Designing a minibinder against a Clostridium fluoroacetyl-CoA thioesterase

The target, fluoroacetyl-CoA thioesterase from Clostridium, has this sequence: MELNLKEGTSIIKNLKVTENETAIKMGSGDLEVYATPAMIALMENAAKDIASPELPAGFTTVGIEMNVKHIKSSPVGANIECKAILTKVENKKLFFDVEASDDHGTIGKGFHIRYIVNSKDFMARTKDS

The starting binder, 63 residues long, has this one: SAFFSALSEFAPDEVTVKFTSDADFDDDDDNDLTATVILTGKDKNGNEVTKKFEDVPLAFFLS

Folding the sequences together gives this model.
Amino acid sequence: MELNLKEGTSIIKNLKVTENETAIKMGSGDLEVYATPAMIALMENAAKDIASPELPAGFTTVGIEMNVKHIKSSPVGANIECKAILTKVENKKLFFDVEASDDHGTIGKGFHIRYIVNSKDFMARTKDS
Amino acid sequence: SAFFSALSEFAPDEVTVKFTSDADFDDDDDNDLTATVILTGKDKNGNEVTKKFEDVPLAFFLS
Repeated sequence: MELNLKEGTSIIKNLKVTENETAIKMGSGDLEVYATPAMIALMENAAKDIASPELPAGFTTVGIEMNVKHIKSSPVGANIECKAILTKVENKKLFFDVEASDDHGTIGKGFHIRYIVNSKDFMARTKDS
Repeated sequence: SAFFSALSEFAPDEVTVKFTSDADFDDDDDNDLTATVILTGKDKNGNEVTKKFEDVPLAFFLS
């Protein structure tokens, strides 16, 4: 399998915090602020989208490691920017730095590892049906 | 998800989320596809909190 994944490739994802991405709405807290699980989902989505265009049909990536801190609260209406950077390609393992920010600076950061899998083979191993 | 619900015990700006797959993907074996999830941080009163979830199905993290 030939892959055109270049270390240093980055992507930026943007979203505006709505009621649906808040801690109180998602049940991860009592406040109407941007939820930690919402930030993590955005980080995973960003990393996935670096890899996906370069994969052959029938292949995807799965998250195998996440290590991130959420260090600042953002209100409803805040503009969230998430940057992912592919820092290392090691066989089927893809290493990413991830960072999210709002209008006033960094709100979370860490690293994430994804693994390239064949979708059908992976789903067969999970016995999910 | 269970670990998303557990996040409600943490102050919203004092949490670290770690998960690590238990599977050996390098070997293409029939390993169980599970992960260990660790949440660390502080609760709303400033007390240190750690929550650990073992044997979480890795399919849970598919996108």

The site includes a target strand running from Val62 to His70, a helix bearing Pro37 and Ile40, and another bearing Phe122, Arg125 and Thr126. The binder's first strand pairs with the target strand through backbone hydrogen bonds, its helix rests near target Pro37, and its loops reach toward target Phe122. Nothing here was measured: the structures and all effects on binding are a model's predictions.

Each variant is built on the incumbent, the best design so far, and compared with it. Replacements always refer to the binder, and at first the incumbent is the starting design.

What happens when Asp13His, Leu33Gly and Leu62Gln are made together in the loops? The variant is predicted to bind worse. In the incumbent, Asp13 lies against target Ile71 and Lys72, Leu33 against target Phe122, Arg125 and Thr126, and Leu62 against target Val62 and Phe122. The variant cannot be placed reliably. Lost hydrophobic packing may contribute, but no single replacement can be blamed.

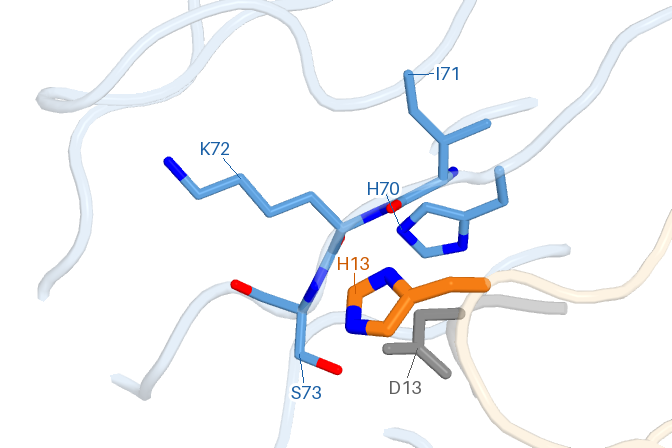
Asp13His beside target His70, Ile71, Lys72 and Ser73, with the old side chain gray, the new one orange and target residues blue. Throughout, dashed lines are the polar contacts of just the one model drawn; a bond that most other predictions lack is treated as absent in the text.

How do Phe25Tyr, Asp30Glu and Ala59Ser fare? Predicted affinity is far lower, and the binding mode becomes uncertain. The binder's loop residue Phe25 sits among target Val62, Ile64, Tyr115, Val117 and Phe122, while its Asp30 and Ala59 only graze the target. A hydroxyl could be costly in such oily surroundings, though these results do not isolate it.

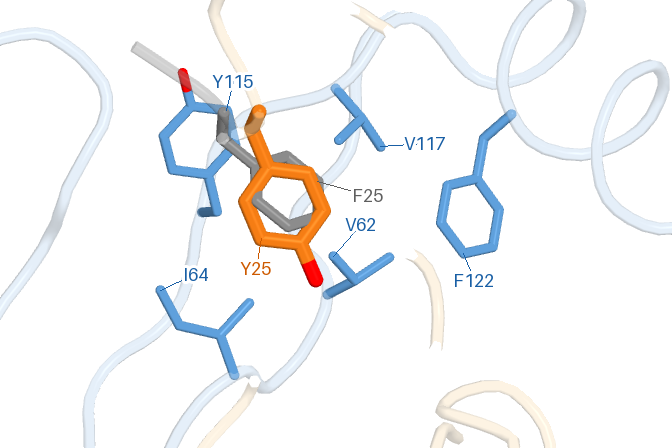
Phe25Tyr among target Val62, Ile64, Tyr115, Val117 and Phe122.

What does Thr20Asp do in the binder's first strand? This variant is predicted to bind much worse, with no dependable pose. Thr20 only brushes target Ile64 and Glu65, so there is little contact to lose. More likely, aspartate repels that glutamate or unsettles the strand, since it forms strands less readily than threonine.

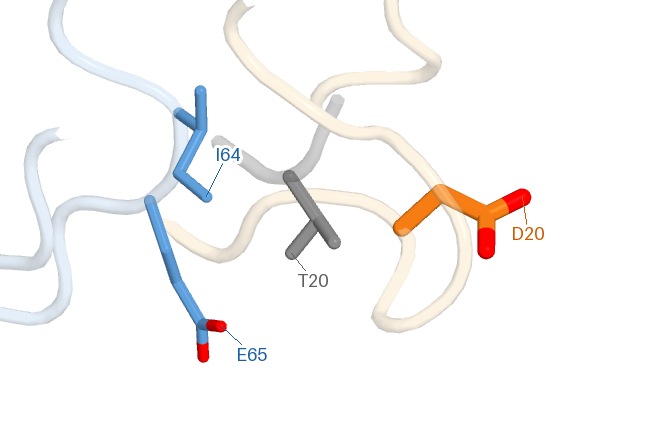
Thr20Asp near target Ile64 and Glu65, with the variant laid onto the earlier design's pose.

What about Leu7Gln, Leu58Ile and Ala59Gly? Predicted affinity drops steeply. In the incumbent, helix residue Leu7 rests on target Ser28 and Pro37, loop residue Leu58 meets target Phe122, and Ala59 is peripheral. The variant's position is unresolved. Making one hydrophobic contact polar, reshaping another and loosening the backbone with glycine could each play a part.

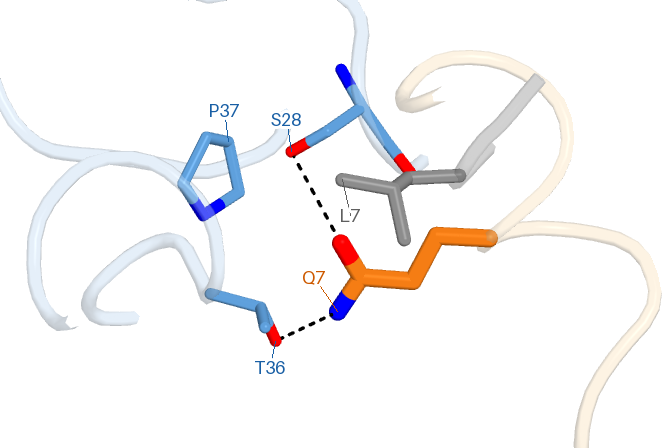
Leu7Gln beside target Ser28, Thr36 and Pro37.

What comes of combining Asp13His, Lys18Ala and Leu33Gln? The combination is predicted to bind far worse, and no clear complex emerges. Alanine shortens a strand side chain that lies against target Asn67, and glutamine brings a polar amide to the binder position facing target Phe122. Positions 13 and 33 have so far changed only together, so their effects remain entangled.

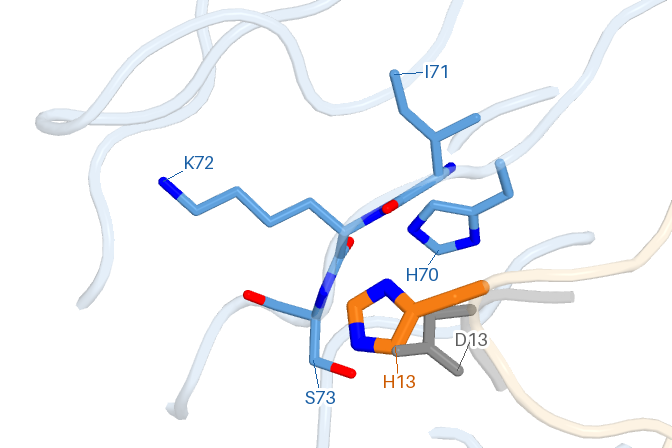
Asp13His beside target His70, Ile71, Lys72 and Ser73.

Where do Phe25Tyr, Asp29Leu and Lys44Glu leave the design? Its predicted affinity is lower, and its placement is in doubt. The incumbent's Lys44 forms a salt bridge with target Asp30, so glutamate would turn an attraction into a repulsion. Binder Asp29 only skims target Arg125. The charge reversal and the tyrosine are both plausible causes.

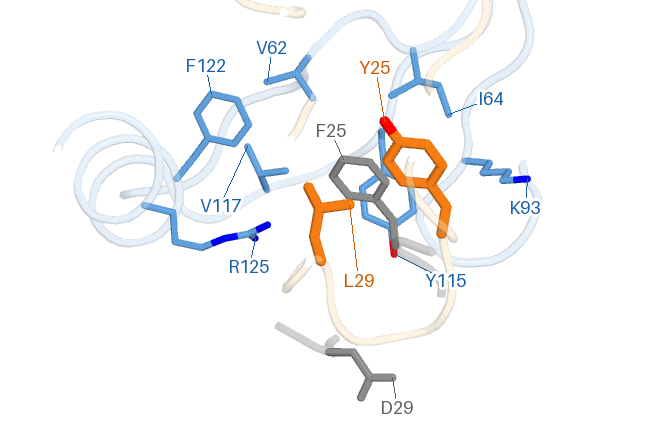
Phe25Tyr and Asp29Leu with target Val62, Ile64, Lys93, Tyr115, Val117, Phe122 and Arg125.

What is the effect of Phe19Leu alone? Predicted affinity is about the same. The binder's Phe19 lies along target Gly63, Ile64, Glu65 and Met66. Leucine gives up that packing but keeps the backbone hydrogen bond to target Met66, and binder Leu62 gains contact with target Gly63. A smaller hydrophobic residue apparently suffices while the strands stay paired.

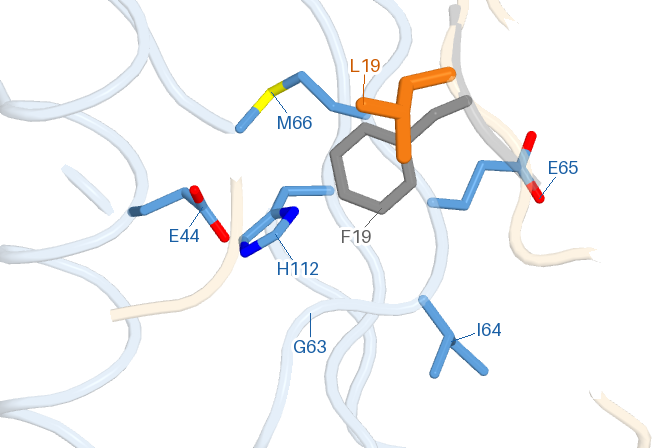
Phe19Leu near target Glu44, Gly63, Ile64, Glu65, Met66 and His112.

And Leu33Ser alone? It is predicted to bind much worse, and the model cannot settle on a pose. Serine is too small and polar to reproduce leucine's packing against target Phe122, Arg125 and Thr126. This single replacement suggests that position 33 needs hydrophobic bulk, for the interface or to hold its own loop in shape.

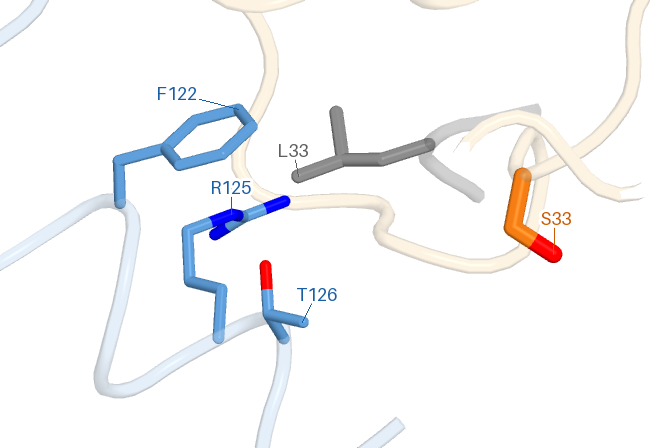
Leu33Ser facing target Phe122, Arg125 and Thr126.

How does the binder respond to Phe4Tyr, Lys18Tyr and Leu33Val? It is predicted to bind about as well as the incumbent. In its helix, Tyr4 keeps target Pro37 and adds target Met26. Its Tyr18 keeps target Asn67 and adds target Glu65, while its Val33 preserves leucine's contacts, consistent with a need for hydrophobicity there. The binder also gains hydrogen bonds to target Glu65 and Arg125, but its Ser21 stops packing against target Ile64. Extra contacts need not mean a net gain.

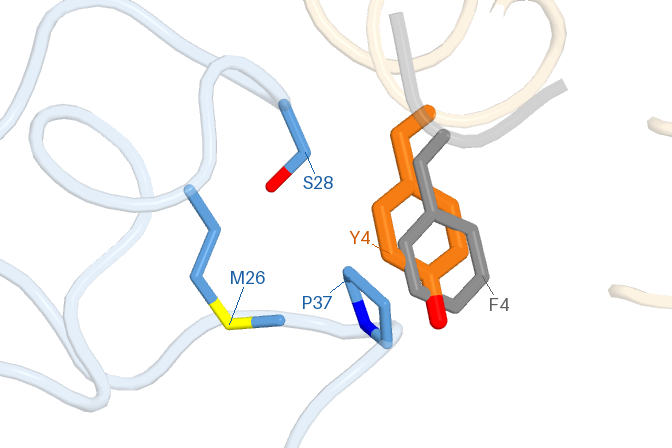
Phe4Tyr beside target Met26, Ser28 and Pro37.

What follows from Asn31Ile in the loop? Predicted affinity is essentially unchanged. Asparagine hardly reaches target Arg125, whereas isoleucine settles against both it and target Phe122. However, binder Phe25 loses target Val117 and binder Leu33 loses target Arg125, so the packing seems merely redistributed.

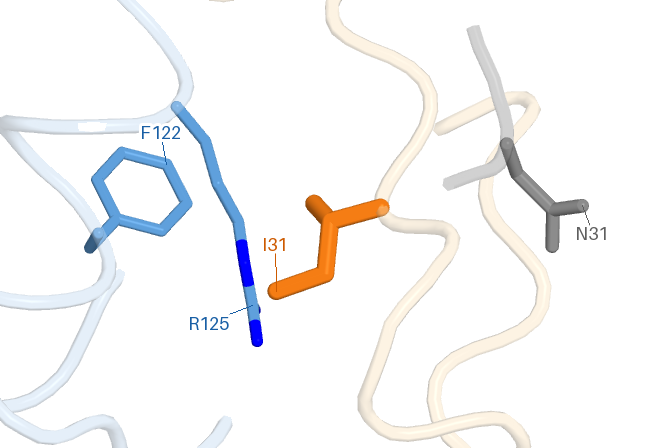
Asn31Ile near target Phe122 and Arg125, with the old binder laid onto the new pose.

What does Phe19Glu bring? The variant is predicted to bind far worse and has no trustworthy pose. Leucine is tolerated at this position, so losing the ring is unlikely to be the whole reason. Glutamate probably puts a charge where the paired strands need a nonpolar group, close to the target's own acidic Glu65.

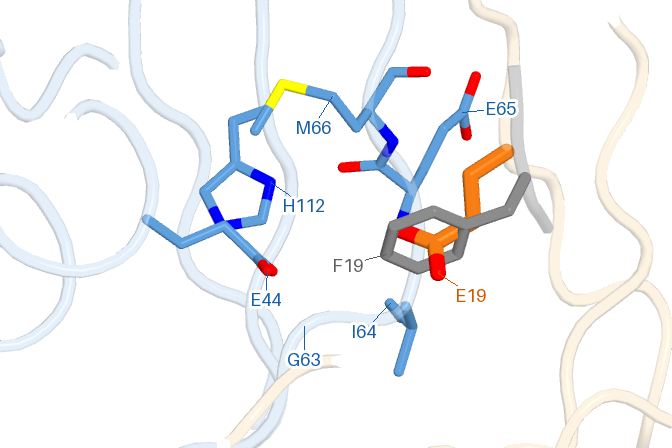
Phe19Glu near target Glu44, Gly63, Ile64, Glu65, Met66 and His112.

What happens with Phe61Leu, near the binder's end? It is predicted to bind better and becomes the incumbent. Both side chains only graze target Glu44, so direct contact does not explain the gain. Elsewhere, binder Asp24 and Phe25 gain backbone hydrogen bonds to target Arg125, and binder Asp26 forms a salt bridge with target Lys92. The smaller residue may let that loop sit differently.

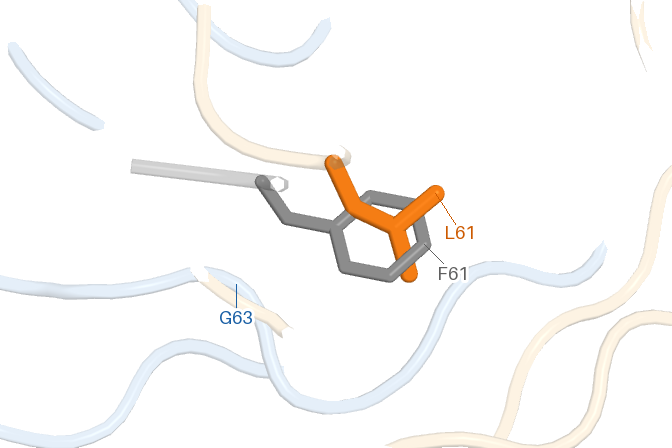
Phe61Leu with target Gly63.

With Leu61 in place, how do Val15Asn, Lys18Gln and Leu61Arg fare? Predicted affinity is much lower, and the complex is poorly defined. The incumbent's Val15 touches target Thr36 and pairs through its backbone with target His70. Asparagine is polar and less suited to a strand, so it may weaken that pairing. The glutamine facing target Asn67 or the new charge at binder position 61 could also contribute.

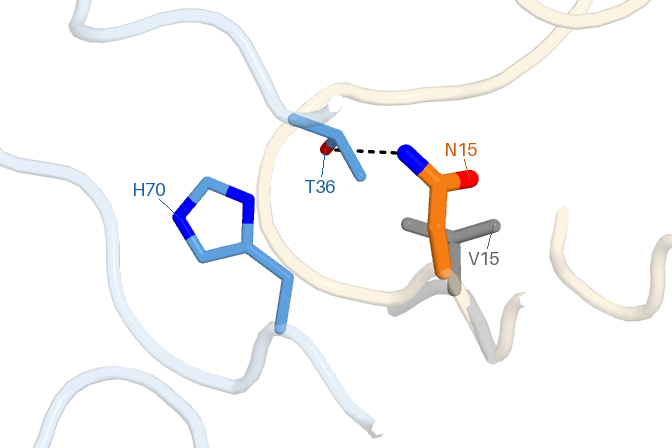
Val15Asn beside target Thr36 and His70.

What about Ser21Leu in the same strand? This design is predicted to bind far worse. The binder's Ser21 nestles against target Ile64 and shares a backbone hydrogen bond with it. With leucine, the binder cannot be positioned with any certainty. Perhaps the larger side chain has no room and pushes the strands apart.

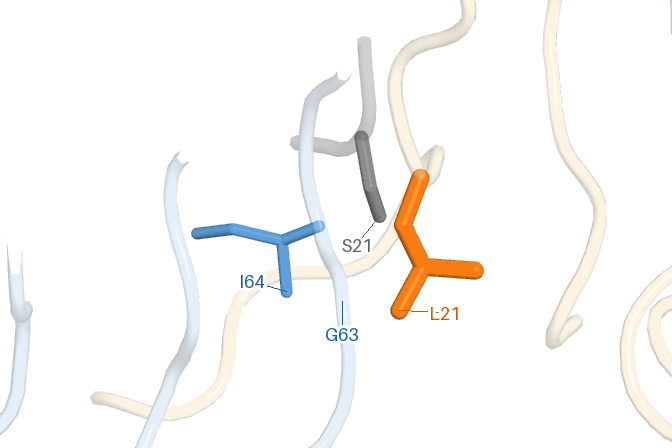
Ser21Leu beside target Gly63 and Ile64.

What does Leu62Asn do? Predicted affinity is higher, and the replacement joins Phe61Leu in the incumbent. The binder's leucine leans on target Val62 and Phe122. Asparagine keeps the valine contact, lets go of the phenylalanine and forms a hydrogen bond to the backbone of target Gly63. That bond appears to outweigh the lost packing, including that of binder Ser63 against target Ala41.

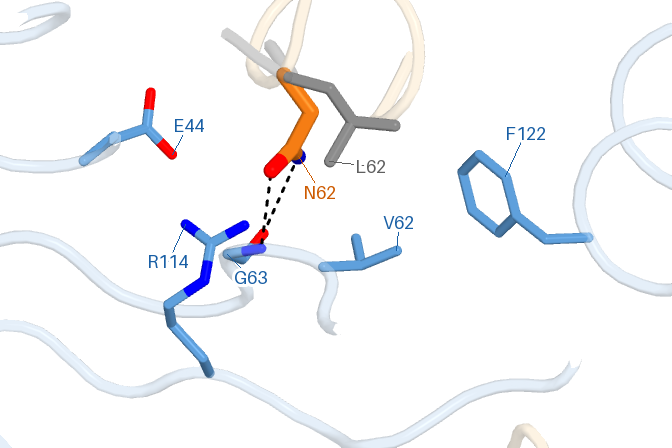
Leu62Asn among target Glu44, Val62, Gly63, Arg114 and Phe122.

How do Thr20Met, Phe25Ile and Asn62Ile compare? Together they are predicted to bind worse. Binder Met20 gains contact with target Glu65, but Ile25 keeps target Ile64 and Tyr115 while losing Val117 and Phe122. Binder Ile62 reaches target Phe122 yet cannot make asparagine's hydrogen bond, and binder Leu58 slips off that phenylalanine. Losing the ring or the bond could explain the decline.

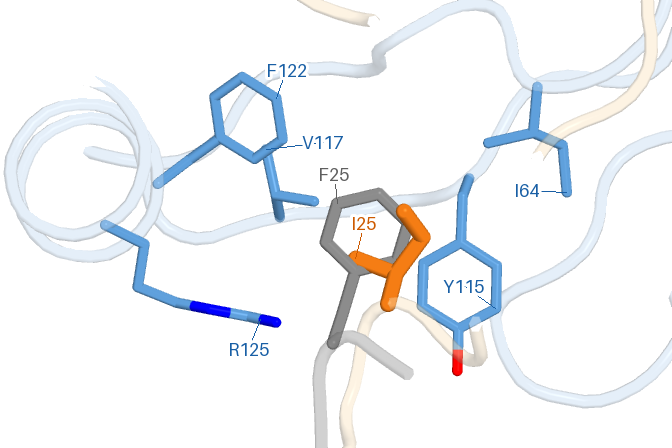
Phe25Ile among target Ile64, Tyr115, Val117, Phe122 and Arg125.

What comes of Phe19Trp, Thr20Lys and Asn31Lys? The variant is predicted to bind better, and all these replacements pass into the incumbent. Binder Trp19 retains phenylalanine's contacts with a broader ring. Binder Lys20 lies against target Glu65, where a positive charge should be welcome, and binder Lys31 makes a backbone hydrogen bond to target Arg125.

The loop contacts shift too. Binder Phe25 moves its backbone hydrogen bond from target Arg125 to Tyr115, and binder Asp26 switches its salt bridge from target Lys92 to Lys93. Target Arg125 gains a salt bridge with binder Asp29 but loses a bond to binder Asp27. The credit cannot be divided among the replacements.

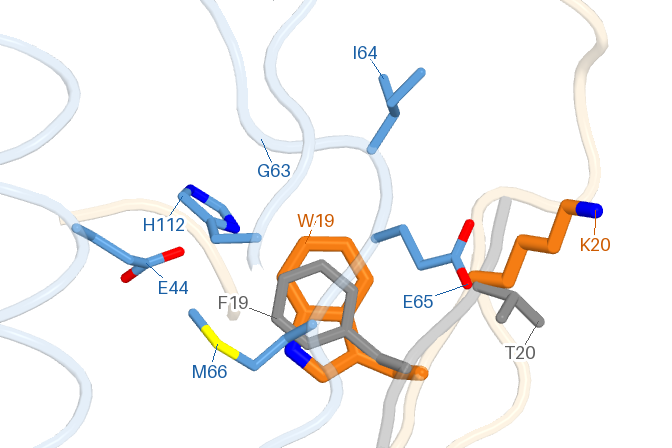
Phe19Trp and Thr20Lys near target Glu44, Gly63, Ile64, Glu65, Met66 and His112.

What is the result of Phe25Pro, Leu33Thr and Asn62Lys? Predicted affinity falls sharply. Binder Pro25 keeps only target Tyr115 from the hydrophobic patch, Thr33 loses leucine's packing, and Lys62 lacks the hydrogen bond to target Gly63. The salt bridges from binder Asp26 and Asp29 disappear as well. Several supports give way together, so their shares are unknown.

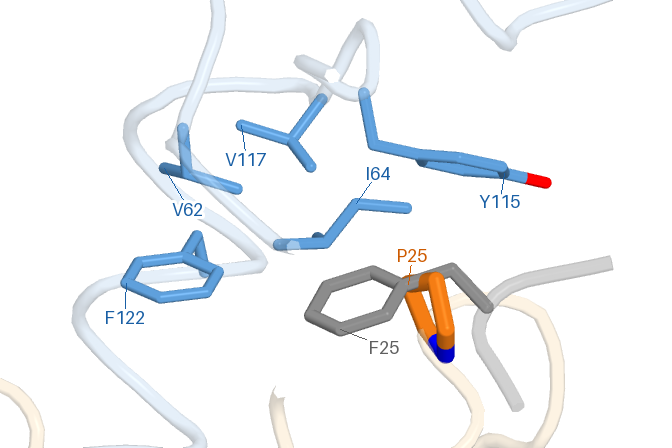
Phe25Pro among target Val62, Ile64, Tyr115, Val117 and Phe122.

The best design overall carries Phe19Trp, Thr20Lys, Asn31Lys, Phe61Leu and Leu62Asn. It is predicted to bind far better than the starting design, and its interface is modelled with confidence.

Its sequence is: SAFFSALSEFAPDEVTVKWKSDADFDDDDDKDLTATVILTGKDKNGNEVTKKFEDVPLAFLNS

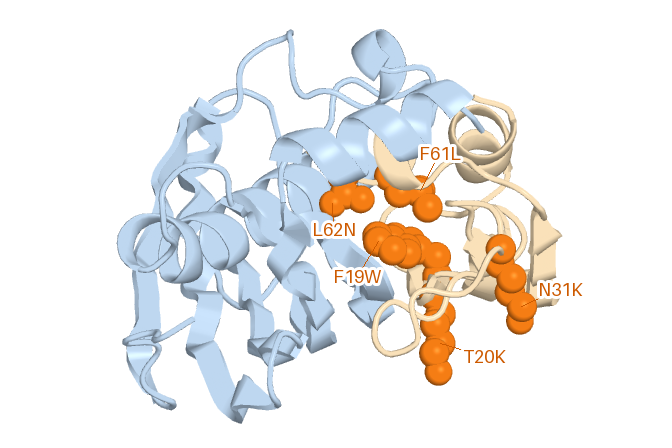
The whole final complex, with the target pale blue, the binder pale orange and side chains that differ from the start as orange spheres.

What, then, does this target want from a binder? The predictions favor a strand whose positions 15, 17, 19 and 21 pair with target His70, Val68, Met66 and Ile64. They favor a hydrophobic residue at binder position 19 and small serine at 21, while lysine at 20 appears compatible with target Glu65. Acidic residues at 19 or 20 and leucine at 21 are best avoided.

In the binder's loops, the predictions favor leucine or valine at 33 against target Phe122, leucine at 61, and asparagine at 62 to bond with the backbone of target Gly63. Serine at 33 is disfavored. Phenylalanine seems the safest choice at 25, though its alternatives appear only alongside other replacements. The best design also keeps hydrophobic Phe4 and Leu7 against target Pro37, acidic loop residues facing target Lys93 and Arg125, and Lys44 opposite target Asp30.